# Fitting a nanobody to a LytTr domain

The nanobody studied here covers a stretch of beta strands and adjoining loops on a LytTr DNA-binding domain protein from Atopobium deltae. This surface mixes aromatic and aliphatic side chains with polar and charged ones.

Target sequence: MVKAACMRGGLLMKVELVQDEQLNDIYVLVRYPQKTETLQRLVTNLRSDAQRLSGMDGQKLCVVPTAQVLYIESVDKRCFAYTDTSVLRLGMPLYEAKARLETCDFVRIARACLVNFNRIASIEPEFNGRLIITLDNAEKLIVSRQYAGIIRKKLDM

Starting nanobody: EVQLVESGGGLVQPGGSLRLSCAASGRTIAHLNVAWFRQAPGQEREFVAGIRAIESEILYADSVRGRFTNSRDNSKNTLYLQMNSLRAEDTAVYYCAADPHRSSSETPKPSDMEYWGQGTLVTVSS

A model of the two together, with the target as the first chain:
Amino acid sequence: MVKAACMRGGLLMKVELVQDEQLNDIYVLVRYPQKTETLQRLVTNLRSDAQRLSGMDGQKLCVVPTAQVLYIESVDKRCFAYTDTSVLRLGMPLYEAKARLETCDFVRIARACLVNFNRIASIEPEFNGRLIITLDNAEKLIVSRQYAGIIRKKLDM
Amino acid sequence: EVQLVESGGGLVQPGGSLRLSCAASGRTIAHLNVAWFRQAPGQEREFVAGIRAIESEILYADSVRGRFTNSRDNSKNTLYLQMNSLRAEDTAVYYCAADPHRSSSETPKPSDMEYWGQGTLVTVSS
Repeated sequence: MVKAACMRGGLLMKVELVQDEQLNDIYVLVRYPQKTETLQRLVTNLRSDAQRLSGMDGQKLCVVPTAQVLYIESVDKRCFAYTDTSVLRLGMPLYEAKARLETCDFVRIARACLVNFNRIASIEPEFNGRLIITLDNAEKLIVSRQYAGIIRKKLDM
Repeated sequence: EVQLVESGGGLVQPGGSLRLSCAASGRTIAHLNVAWFRQAPGQEREFVAGIRAIESEILYADSVRGRFTNSRDNSKNTLYLQMNSLRAEDTAVYYCAADPHRSSSETPKPSDMEYWGQGTLVTVSS
């Protein structure tokens, strides 16, 4: 049995690795004294790594972890997921993608666009109540005025 | 910021072949509309071939359709132009260009492109 512990200044979170050859896949158990924002972010990140999204890259069916998706955009009534190296056509409309990915911290930033909040590197104001998001791949997205309040509220938490 | 660097130009006889490459850095070309343009002396830049980000739609100018093959390798962040059956009128400086806008149903124009390479010279002469 191999044990690993990780300690951070100001937040003491114990991590244990327990090998169980009976399992078919990774099993994560989180024990916590109280619900906190730190706990919620941890759970959201774990769920994002566990969930998959499928789409077409040309004629090829691709299945990727939702954590690899930067944003989702509807163009001419067709829905596309953008990863670091690809654009995948999804087989569902944007409203359905939003519903499925809500637990993975995908947030509406414009009528036709959802962003993976976990892929945001920075956010700064723009004129007329809009925001500019910079993703961790350096790509920039505009948050329209109607959706900027949702983003600001998420940052203030 | 996107940086584009072309290579593969040179002197070739009529009927010959060349393969151009465009190495990109800064952003993945998968998210960009990418295209080849060319400019002969005394003329404006003209569209040669392109690949749209959405659906990976491949486009060709009528003058090169059937002779040129446009492709990309997203894992290498590189755009390619295979030029076969070359003719004297194909002589030009060839430019790689990219446009971050994704919706378009029209043939790309030079004014649509935000990023440009420095160009590579192709000369078709006997």

All structures and binding outcomes here are computed predictions, not measurements. Residues are numbered sequentially along each chain, without an antibody numbering scheme. Each mutant makes its swaps in the baseline, the best nanobody so far, and is compared with it.

## 1. P108L

Q: The nanobody's P108, in CDR3, makes no lasting contact with the target. What does P108L do?

A: It is expected to help, and it enters the baseline. L108 has no lasting target contact either, and the nanobody's R102 loses its salt bridge to target E139, so the contacts do not explain the gain.

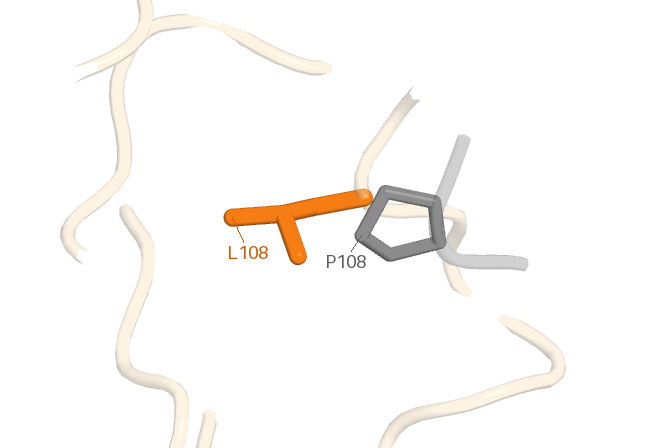
P108L is shown with the old side chain gray and the new one orange; target residues, blue in close-ups, are too distant to appear. Here and below, any dashes link polar atoms that lie close in one sampled model; a bond that most other predictions lack is treated as absent in the text.

## 2. G26R

Q: G26 in CDR1 only grazes target N137 and A138. How does G26R fare?

A: It ranks about the same and is not kept. The arginine merely brushes target A138, apparently finding no partner for its charge.

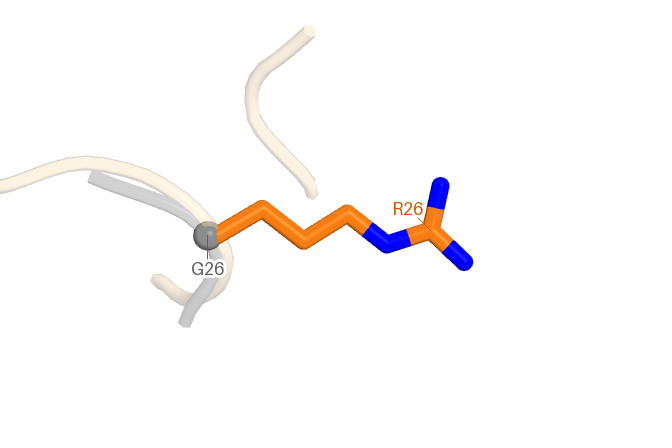
G26R is shown with no target residue near enough to draw.

## 3. I54L

Q: I54 in CDR2 rests against target V75 and F80. What follows from I54L?

A: The mutant is predicted to bind better and becomes the baseline. L54 touches the same hydrophobic pair, and the nanobody's R102 regains its salt bridge to target E139. Leucine branches farther from the backbone than isoleucine, which may let it sit more comfortably here.

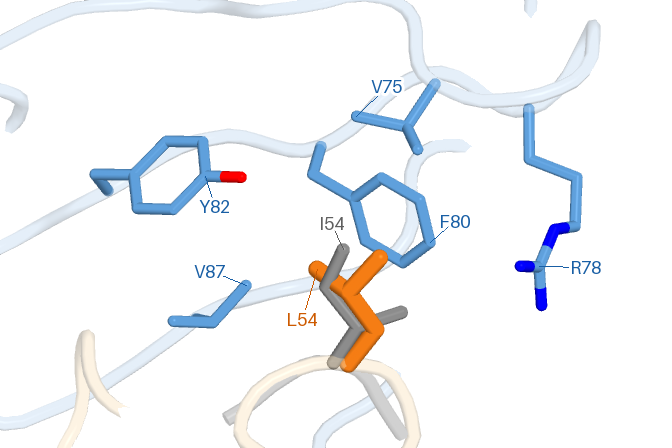
I54L is shown with target V75, R78, F80, Y82 and V87.

## 4. E106D

Q: E106 in CDR3 has no consistent partner on the target. Does shortening it with E106D matter?

A: Predicted binding is essentially unchanged, and the baseline stays. Aspartate keeps the charge and also has no consistent partner, which probably explains the tie.

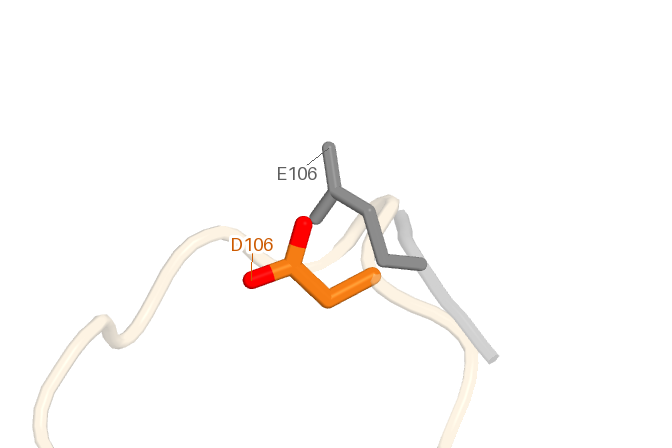
E106D is shown with no target residue in range.

## 5. S103E

Q: S103 in CDR3 lightly touches target V75 and D76. What is the effect of S103E?

A: The mutant ranks about level and is set aside. E103 only skims target V75. The salt bridge from the nanobody's R102 to target E139 disappears again, suggesting that this particular bridge counts for little.

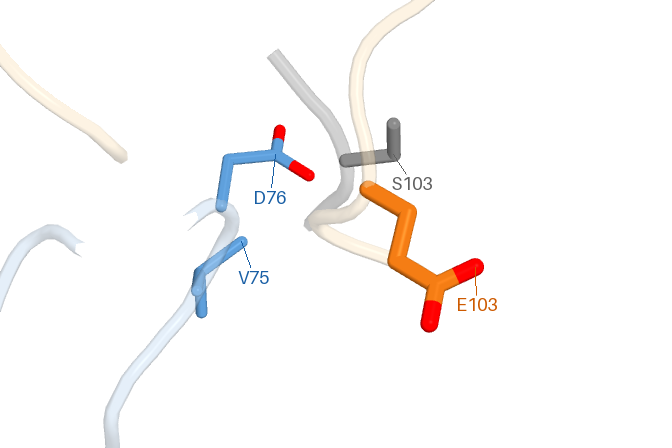
S103E is shown beside target V75 and D76.

## 6. A53W

Q: A53 in CDR2 just reaches target V87. How does A53W compare?

A: It ranks far lower, so alanine stays. W53 lies against target V75, F80 and V87, while the nanobody's L54 loses contact with V75. The large ring probably crowds its neighbour out of a good position, so more contact need not mean a better fit.

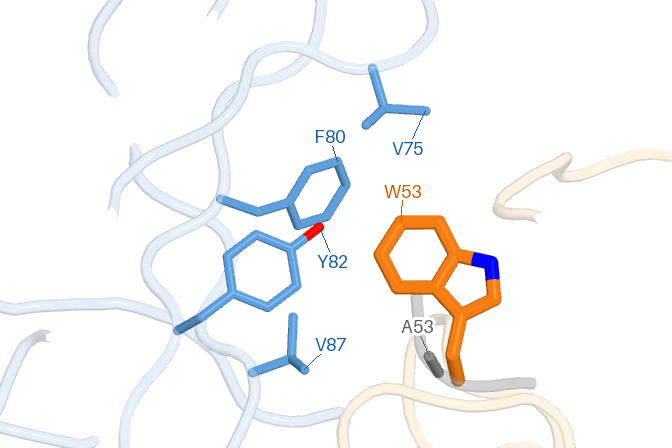
A53W is shown with target V75, F80, Y82 and V87.

## 7. H31Y

Q: H31 in CDR1 leans on target Y82 and hydrogen-bonds to target E139 and the T83 backbone. What does H31Y do?

A: It is expected to make little difference, and histidine is retained. Y31 contacts target Y82, T83, V87 and E139, keeps the backbone bond, and bonds to N137 instead of E139. However, the nanobody's R27, T28 and A30 each lose a contact, so gains and losses may cancel.

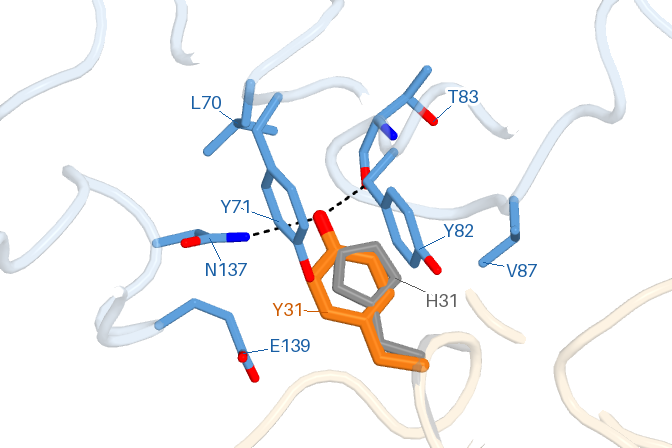
H31Y is shown with target residues including Y82, T83, V87, N137 and E139.

## 8. L54W

Q: The nanobody's L54 sits on target V75 and F80. What happens with L54W?

A: The ranking hardly moves, and leucine remains. W54 keeps both contacts and adds a hydrogen bond to target Y82. That may be offset elsewhere: the nanobody's T28 loses its bond to the target D84 backbone, and framework N74 stops packing against target T85.

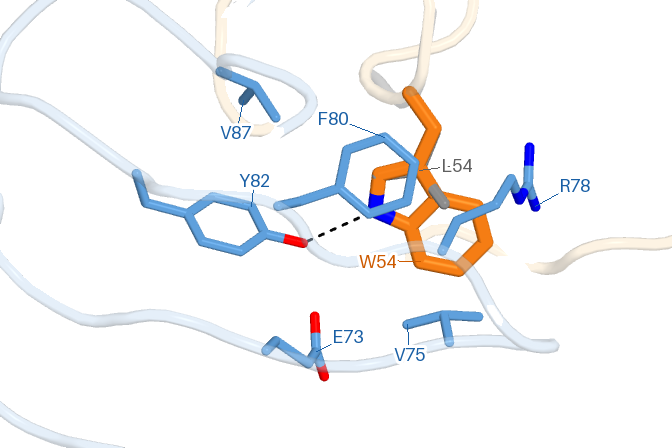
L54W is shown with target residues including V75, F80 and Y82.

## 9. R102I

Q: R102 in CDR3 forms salt bridges with target E73 and E139, hydrogen-bonds to Y71 and Y82, and lies against Y82. How does R102I fare?

A: It is predicted to weaken binding greatly and is dropped. I102 touches target Y82 and V87, and several CDR1 and CDR2 contacts rearrange. A hydrocarbon side chain cannot replace arginine's bonds to these acids and hydroxyls, which is the likely cost.

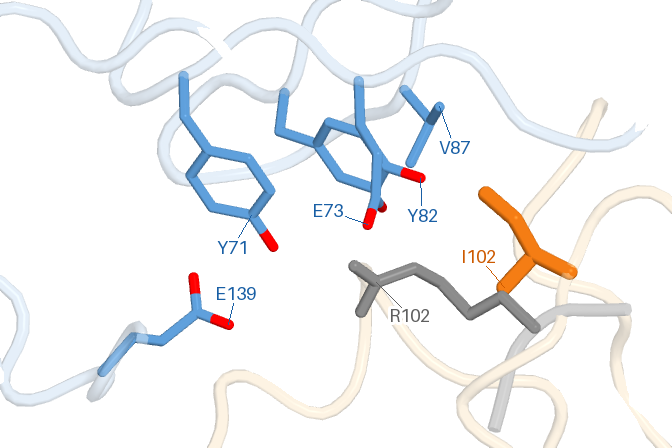
R102I is shown with target Y71, E73, Y82, V87 and E139.

## 10. P100N, R102K and E106D

Q: In CDR3, P100 and E106 lack stable target contacts, while R102 engages target Y71, E73, Y82 and E139. What do P100N, R102K and E106D do together?

A: This mutant is expected to be a stronger binder, and all three swaps join the baseline. N100 and D106 make no stable contacts, and K102 only grazes target V75. Instead, the nanobody's H101 gains hydrogen bonds to target E73 and Y82, and its H31 settles against target E139. The loop may rearrange so that histidine takes over part of arginine's job. No single swap can be credited, though E106D alone is about neutral.

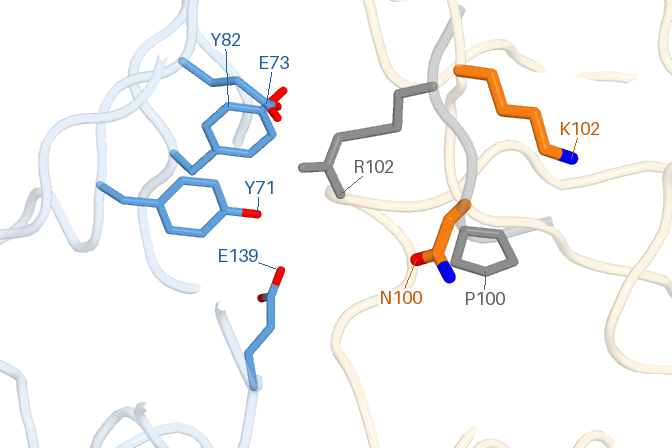
R102K and P100N are shown with target Y71, E73, Y82 and E139.

## 11. H31I

Q: The nanobody's H31 now touches target Y82, V87 and E139, with hydrogen bonds to E139 and the T83 backbone. What comes of H31I?

A: It is expected to hurt badly and is not adopted. No reliable bound arrangement emerges, so new contacts cannot be described. Isoleucine lacks the flat ring and hydrogen-bonding groups of both histidine and tyrosine, which this site plausibly needs.

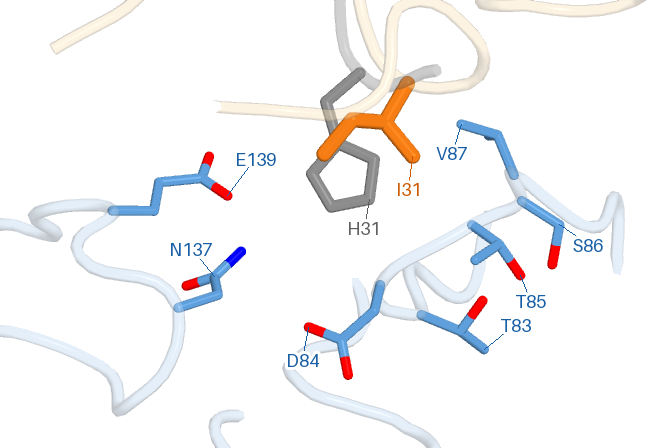
H31I is shown with target residues including T83, V87 and E139.

## 12. H31L, L54D and S104D

Q: The nanobody's H31 bonds to target T83 and E139, its L54 covers target V75 and F80, and its S104, in CDR3, hydrogen-bonds to target D76. How do H31L, L54D and S104D fare together?

A: The mutant is predicted to bind far worse, leaving the baseline unchanged. Its placement on the target is uncertain. Leucine removes hydrogen-bonding groups, D54 brings charge to a hydrophobic patch, and D104 could repel target D76. Any of these may contribute.

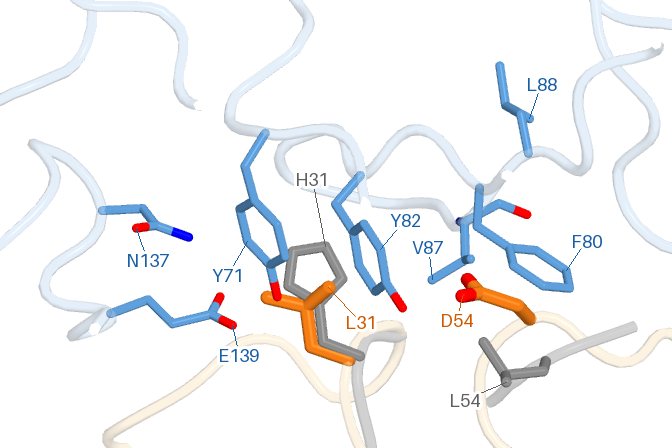
H31L and L54D are overlaid on the baseline's pose, with target residues including F80, Y82, V87 and E139.

## 13. L54I

Q: The nanobody's L54 still contacts target V75 and F80. What does L54I do in this setting?

A: It ranks much lower, so leucine is kept. I54 touches the same pair, but the nanobody's H101 loses its hold on target E73 and Y82, while its K102 gains a salt bridge to E73. The preference for leucine matches mutant 3, and the larger gap may reflect disturbance of CDR3.

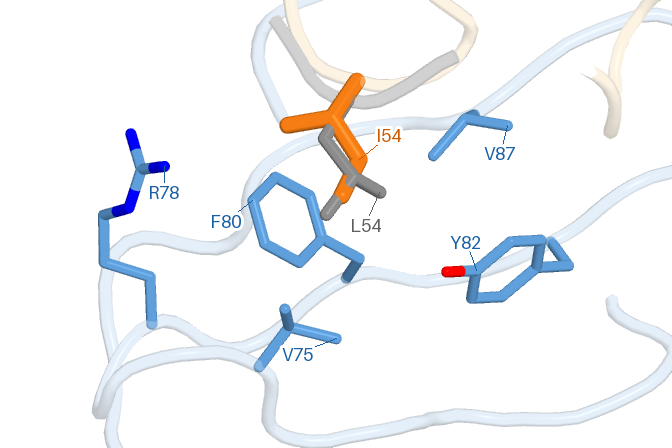
L54I is shown with target V75, R78, F80, Y82 and V87.

## 14. R27N, H31Y and S104W

Q: R27 in CDR1 forms a salt bridge with target E139, nearby H31 bonds to target T83 and E139, and S104 in CDR3 bonds to target D76. What results from R27N, H31Y and S104W?

A: A much weaker binder is expected, and the swaps are discarded. The complex cannot be modelled with confidence. Since H31Y alone is tolerated in an earlier baseline, losing the R27 or S104 interactions is a plausible cause, but the effects cannot be separated.

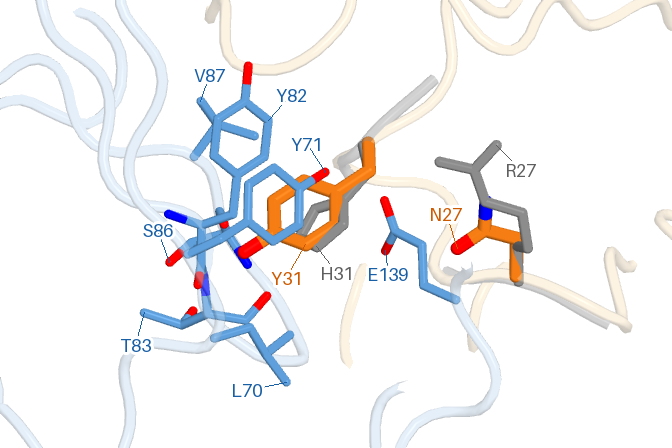
H31Y and R27N are overlaid on the baseline's pose, with target residues including Y82, T83, V87 and E139.

## 15. L54K

Q: The nanobody's L54 lies against target V75 and F80. How does L54K compare?

A: It is predicted to weaken binding sharply and is not kept. K54 still reaches both residues, but its charge probably suits them poorly. The nanobody's T28, N74 and H101 also each lose a contact, with target D84, T85 and Y82 respectively.

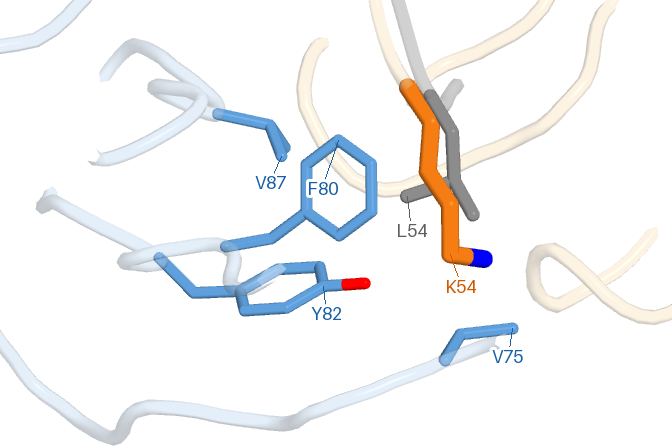
L54K is shown with target V75, F80, Y82 and V87.

## What this target wants

The best design is mutant 10, which carries I54L, P100N, R102K, E106D and P108L. It ranks far higher than the start, and its interface is predicted with confidence.

Final nanobody: EVQLVESGGGLVQPGGSLRLSCAASGRTIAHLNVAWFRQAPGQEREFVAGIRALESEILYADSVRGRFTNSRDNSKNTLYLQMNSLRAEDTAVYYCAADNHKSSSDTLKPSDMEYWGQGTLVTVSS

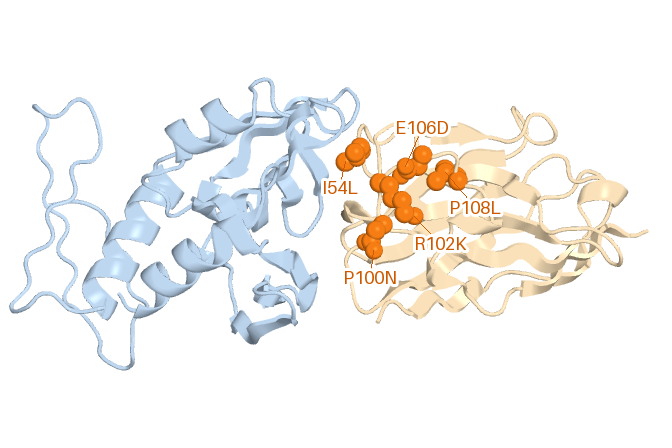
The final complex shows the target in pale blue and the nanobody in pale orange, with side chains changed from the start as orange spheres.

In CDR1, the predictions favor a hydrogen-bonding ring at position 31, against target Y82, T83, V87 and E139. In CDR2, they favor a small residue at 53 and leucine at 54, on target V75 and F80, with tryptophan tolerated at 54. In CDR3, they favor a polar partner for target E73 and Y82, supplied by R102 or, in the best design, H101.

Other modelled contacts are not tested individually. The nanobody's R27 pairs with target E139 and its E55 with target R78 and R89. Its T28 and N74 bond to the target backbone at D84 and T85, while its S56 and S104 bond to target D57 and D76.

The predictions argue against tryptophan at nanobody position 53, isoleucine or lysine at 54, an aliphatic residue at 31, and a hydrophobic replacement at 102 when nothing takes over its polar bonds.